User: The target is a transcriptional regulator from Bacillales, possibly just one domain: MKAQIQKAFSYQQLIDMMYIAKDGSISKRRVKILSMTGDSFQAYCFLRHKKRTFKMDNVLSVMPVIHRERQII
The starting minibinder is: SLQDYRDQFNNLQKARDTIERRARRTGNERAFKNGMSLAYEFFRILYDSRYILEEMLRQGKISRSEFEDFDRKIRRALQ

Computed backbone of the complex, before any changes:
Amino acid sequence: MKAQIQKAFSYQQLIDMMYIAKDGSISKRRVKILSMTGDSFQAYCFLRHKKRTFKMDNVLSVMPVIHRERQII
Amino acid sequence: SLQDYRDQFNNLQKARDTIERRARRTGNERAFKNGMSLAYEFFRILYDSRYILEEMLRQGKISRSEFEDFDRKIRRALQ
């Protein structure tokens, strides 16, 4: 998991992640990773429109947001 | 690459297993249903991107056996 998060940070990829919160709830988060520190990372959360800190151990899965929208008229 | 698709598939299986184990331990059926629904959505996204693997097969970059093995695994996960 850490390697996938590192890759998303290195390539500045927008990702959807499945995250388990402290209360046990599971949610999808659309984020862009801003920094990585130890066992945590800071990311901009597009749902909440602000920066948040996430624990790598609580990330269940990541998927790159795949799109072909380099569409310029 | 095929390995990137395999890695994502394996991580999704682990995530699904974690969701099942936590639900069994806690009895939280709502979190279980939500987690499994999200896992299915992520498997679906992975399946929808398999056209990349089809192109690699056409170009001879992966074998038919490799493509069919992954296609079978992801289809099973979506059932």
How does it sit?

Model: All structures and binding effects here are computed, not measured. Two binder helices lie across the target's strands. On helix 1, Q8 touches target M63, A15 and T18 meet target L60, and D4 pairs with target K7. On helix 2, L38 rests on target M18, I26 and S27, E41 pairs with target K28, and F42 lies among target D16, M17, M18, K28, S61 and M63.

User: Would the binder substitutions Q8Y, L12N and I45T compromise its hold?

Model: Unlikely; the predicted hold tightens, and this becomes the working design. Y8 extends beyond target M63 to Q4, V62 and P64. N12 hydrogen-bonds to target S61, which leucine only grazed, and T45 keeps the contact with target M63. The broad ring and new bond may both help, but neither is tested alone.

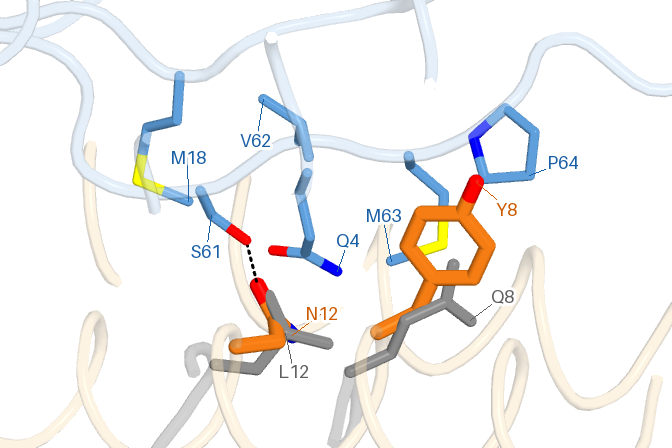
Q8Y and L12N near target Q4, S61, V62, M63 and P64, with old side chains gray, new ones orange and target residues blue. Only one of the repeated predictions is pictured each time, with dashes for its possible hydrogen bonds; the text counts only contacts that most of the models share.

User: Do I19L, N28T and L38V compromise binding relative to that working design?

Model: Yes, severely in the prediction, leaving no reliable pose. Binder I19 and L38 both touched target M18, while loop residue N28 only brushed target G24. Reshaping one hydrophobic contact and shortening the other may loosen the fit.

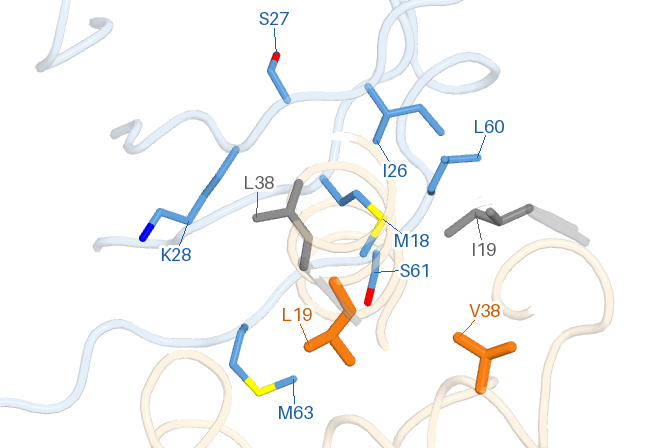
L38V and I19L overlaid on the earlier pose, near target M18, I26, S27 and K28.

User: If the working design acquires F42L and S49W, which way does binding move?

Model: Far downward, most likely, with no dependable placement. Leucine probably cannot fill the space F42 occupies between the target's strands, and tryptophan may crowd target I66, which S49 touched.

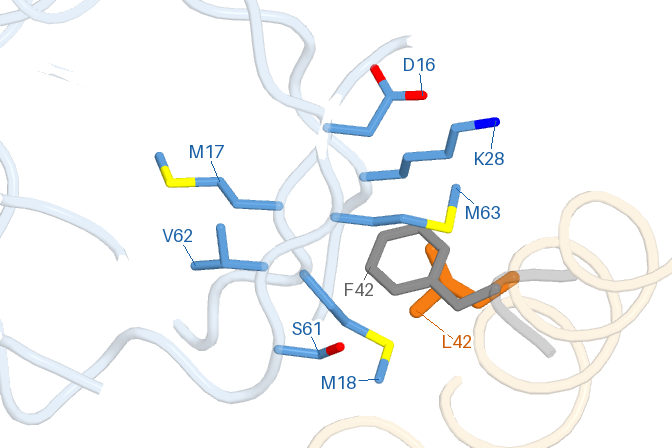
F42L near target D16, M17, K28, S61 and M63.

User: Assume N11D and L38I are introduced. Is binding predicted to drop?

Model: No, it's predicted to rise, and this candidate becomes the working design. D11 keeps the contact with target M1 and the hydrogen bond to target Q4. I38 meets target M18, S27 and K28, as leucine did. Elsewhere, binder D7 gains a salt bridge to target K7 and binder A15 reaches target M18. The gain may come from subtle repositioning.

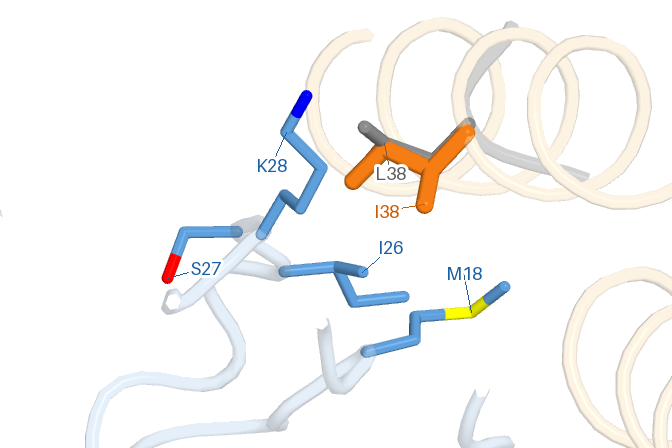
L38I near target M18, I26, S27 and K28.

User: Is binding impaired by Y8Q and N10E?

Model: Yes, it's predicted to weaken. Q8 hydrogen-bonds to target S61 and the V62 backbone but loses the ring's packing on Q4 and P64. Binder position 10 makes no lasting contact either way, so the missing ring is the likelier cause.

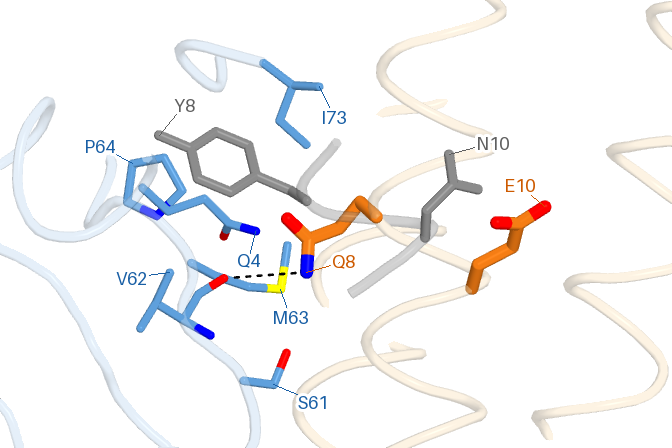
Y8Q and N10E, with target Q4, S61, V62, M63 and P64.

User: Would Y8Q with T18I compromise the hold?

Model: Yes, likely so. Q8 again trades broad packing for a bond to the target's V62 backbone, and binder I18 only skims target L60, as threonine did. Both salt bridges to target K7 also disappear.

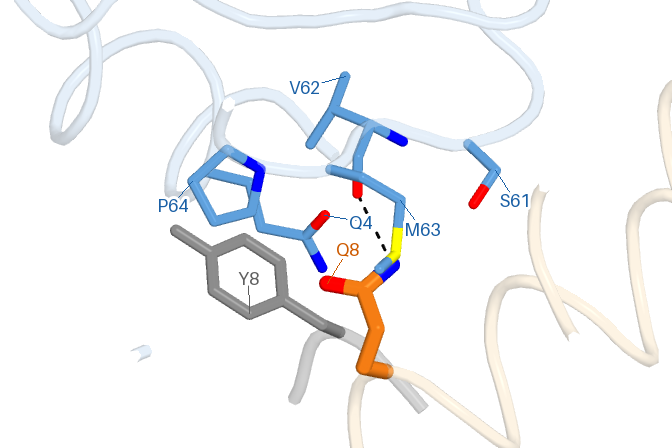
Y8Q near target Q4, V62, M63 and P64.

User: Do N12T and E41Q compromise binding?

Model: No, the candidate roughly matches the working design in the prediction and isn't carried forward. T12 still hydrogen-bonds to target S61. Q41 swaps the salt bridge with target K28 for a hydrogen bond but removes a negative charge near target D16, so those effects may cancel.

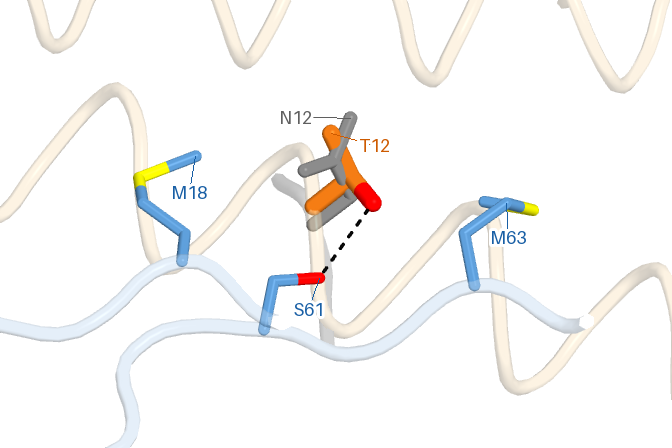
N12T near target M18, S61 and M63.

User: With Y8Q, F42H and S65D, where does binding go?

Model: Sharply downward, most likely. H42 hydrogen-bonds to target S61 and touches M63 but loses D16, M17, K28 and V62. Q8 covers less than tyrosine, and binder position 65 stays out of contact. The drop exceeds those of the earlier Y8Q candidates, suggesting that polar histidine replaces phenylalanine poorly.

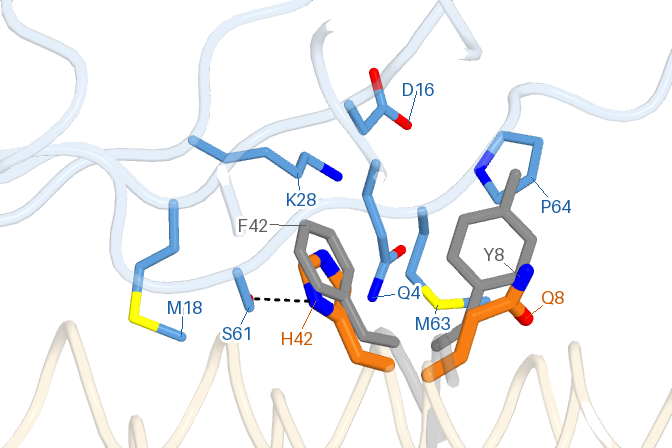
F42H and Y8Q near target D16, K28, S61, M63 and P64.

User: Suppose Q3E, Y8Q and S49M go in. Is a drop predicted?

Model: Yes, it's predicted to drop. Binder position 3 has no stable contact, while M49 adds packing on target P64 and I66. Q8 hydrogen-bonds to target Q4 and the V62 backbone, but these additions apparently don't make up for the ring.

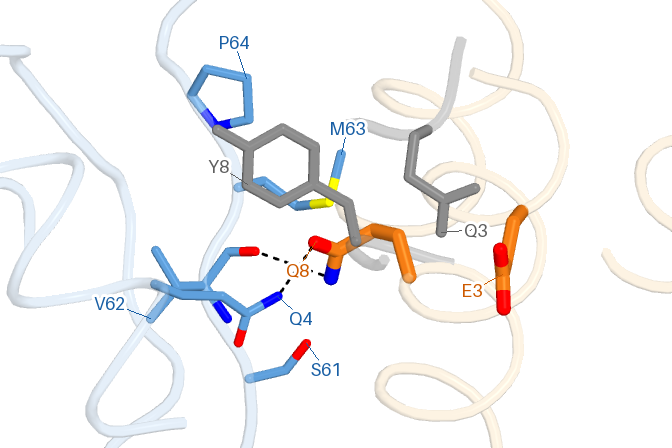
Y8Q and Q3E, with target Q4, V62, M63 and P64.

User: Is binding impaired by D11Y, I19K and Y51V?

Model: Yes, heavily; the prediction finds no convincing pose. The candidate replaces D11's hydrogen-bonding carboxylate beside target Q4, puts a charge where I19 met target M18, and removes the ring against target Q71. Any could contribute.

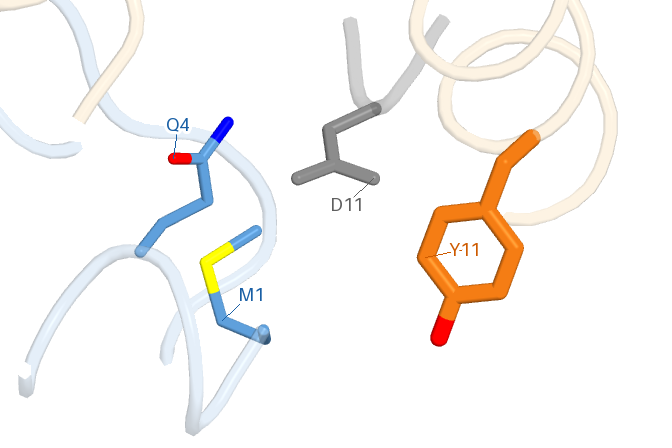
D11Y overlaid on the earlier pose, near target M1 and Q4.

User: Would D4W, A15P and L46K loosen the hold?

Model: Yes, probably by a lot, and the pose becomes uncertain. W4 cannot form the salt bridge with target K7, proline tends to disrupt helices, and K46 brings charge where leucine met target M63.

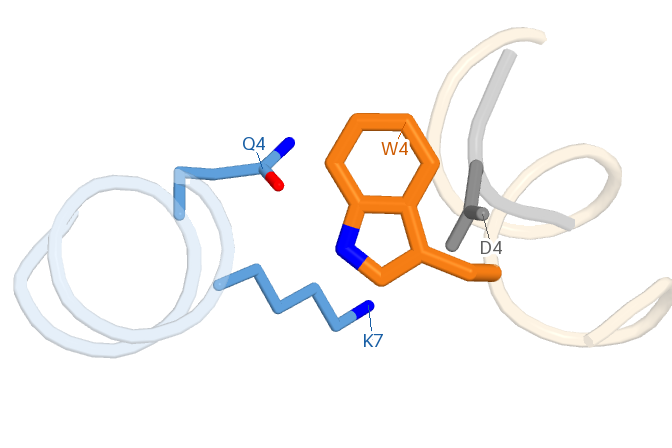
D4W overlaid on the earlier pose, near target Q4 and K7.

User: Do I19R and F42Y compromise binding?

Model: Yes, greatly, with no trustworthy pose predicted. Arginine replaces a hydrophobic contact with target M18, and tyrosine adds a hydroxyl at the crowded center of the interface. Both may bring polarity where it fits badly.

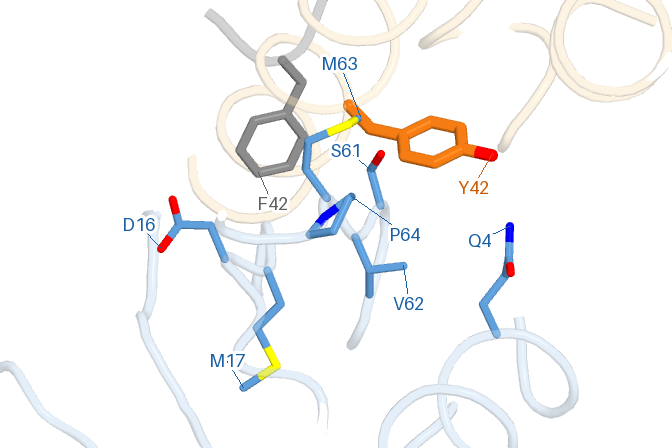
F42Y overlaid on the earlier pose, near target D16, M17, S61, V62 and M63.

User: Which way would A15V, G35R and I52Y move binding?

Model: Steeply downward, most likely, without a settled pose. Binder A15 sat against target M18 and L60, G35 close to target M18 and I26, and I52 on target I66. Every replacement is larger, so crowding is plausible.

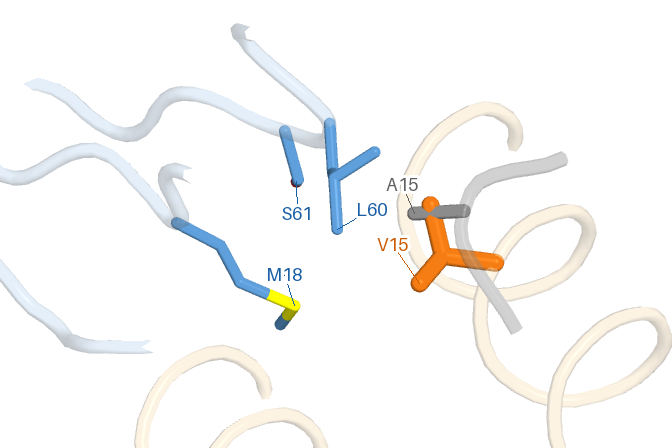
A15V near target M18, L60 and S61.

User: Assume I38L, F42M and Y51W. Is binding predicted to fall?

Model: Yes, and a long way. L38 shifts from target K28 toward I26, M42 loses target M17 and S61, and W51 moves from target Q71 to R68. Leucine at 38 was compatible with an earlier working design, so suspicion falls more on the others, especially flexible methionine replacing a flat ring.

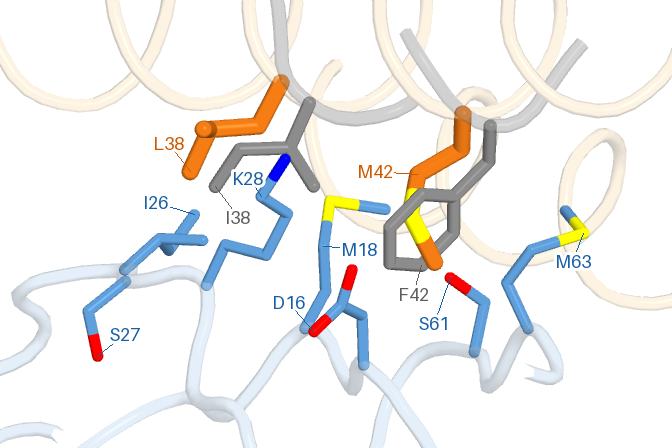
F42M and I38L near target D16, M18, I26, K28 and M63.

User: Is binding impaired by I38S and L46Y?

Model: Yes, badly in the prediction, with no credible pose. Small, polar serine probably leaves a gap over target M18, S27 and K28, while tyrosine may be too bulky where L46 met target M63.

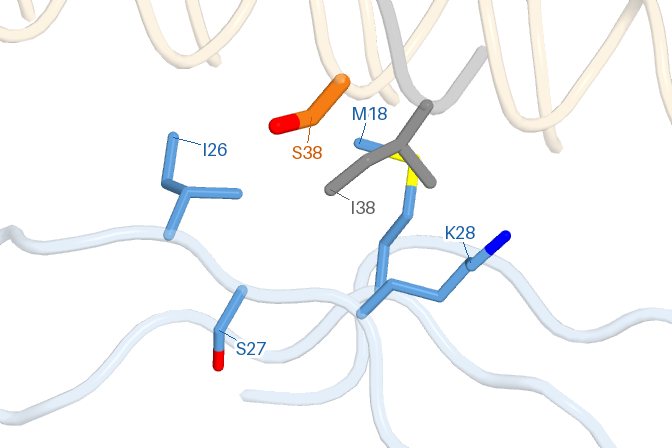
I38S overlaid on the earlier pose, near target M18, I26, S27 and K28.

User: Would A15F and A39M compromise the hold?

Model: Yes, likely by a wide margin. F15 still touches target M18 and L60, and M39, like alanine, only grazes target M18, while binder I19 loses that methionine. The contacts don't explain so large a fall, though added bulk may strain the fit.

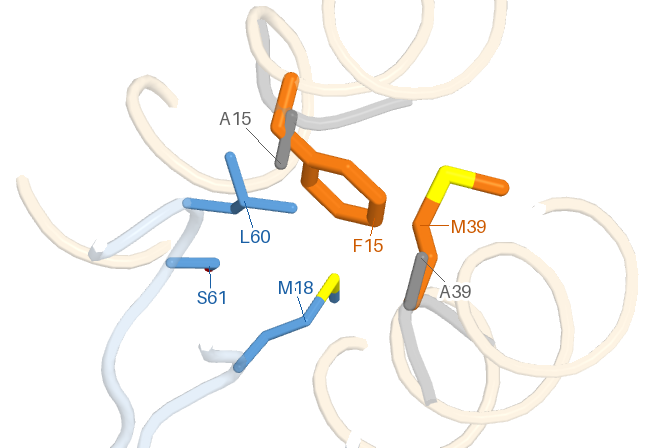
A15F and A39M near target M18, L60 and S61.

User: Do E41D and F42Y compromise binding?

Model: Yes, the predicted loss is large. Shorter D41 hardly reaches target K28, losing the salt bridge. Y42 keeps most of the ring's packing and hydrogen-bonds to the backbone of target D16 and M17. E41Q gave up that bridge with little apparent cost, which casts suspicion on burying the hydroxyl, though Q41 did keep a hydrogen bond.

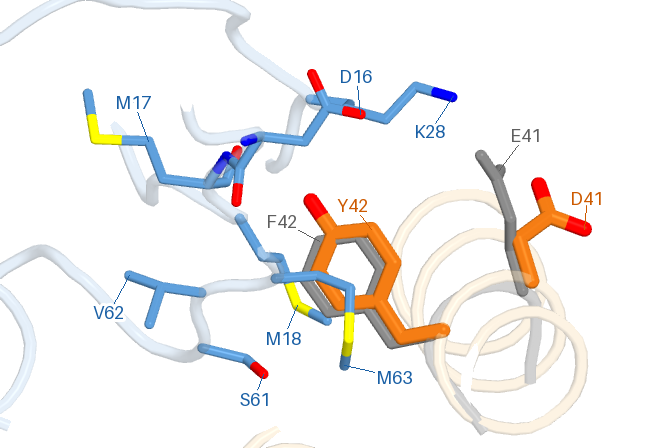
F42Y and E41D near target D16, M17, K28 and M63.

User: If the working design acquires Y8G, A39F and Y51S, where does binding head?

Model: Far downward, most likely, with the placement unresolved. Glycine removes the ring covering target Q4, V62, M63 and P64, serine removes the one on target Q71, and F39 may crowd target M18.

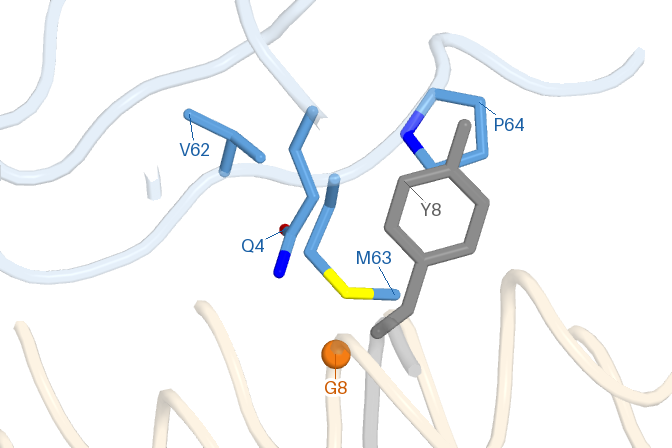
Y8G near target Q4, V62, M63 and P64.

User: Assume Y8F and I19A. Is a drop predicted?

Model: Yes, binding is predicted to weaken. F8 keeps target Q4, M63 and P64 but loses V62. A19 loses target M18 and only brushes I26. Either the missing hydroxyl or the smaller hydrophobic side chain could be responsible.

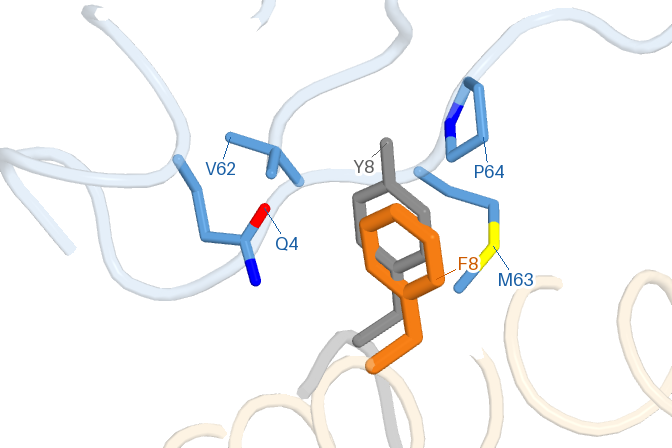
Y8F near target Q4, V62, M63 and P64.

User: Which design is best overall?

Model: The one carrying Q8Y, N11D, L12N, L38I and I45T. It is predicted to bind far better than the start, with a confidently modelled interface: SLQDYRDYFNDNQKARDTIERRARRTGNERAFKNGMSIAYEFFRTLYDSRYILEEMLRQGKISRSEFEDFDRKIRRALQ

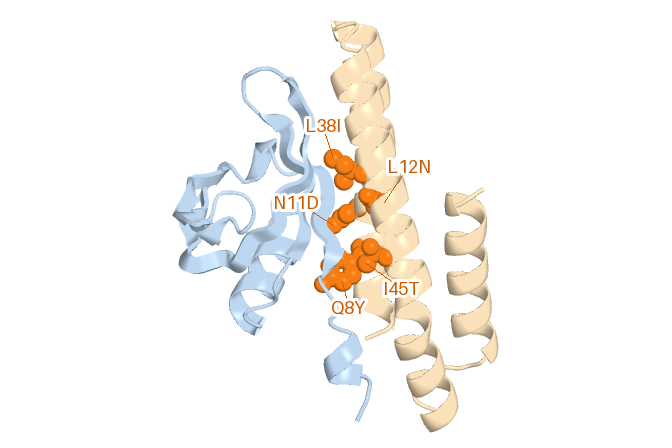
The final complex, with the target pale blue, the binder pale orange and side chains that differ from the start as orange spheres.

User: What does this target want from a binder?

Model: The predictions favor a hydrophobic core on the target's strands: binder F42 between target D16, K28 and M63, Y8 across target V62 to P64, I19 and I38 on target M18, and L46 on target M63. Around it, they favor a hydrogen-bonding residue at binder 12 for target S61, glutamate or glutamine at 41 for target K28, and aspartates at 4, 7 and 11 facing target K7 and Q4.

They disfavor replacing F42, removing the ring at 8, enlarging binder positions 15, 35 or 39, putting charge at 19 or 46, and shrinking 19 or 38. Every candidate combines substitutions, so these single-position preferences remain inferences.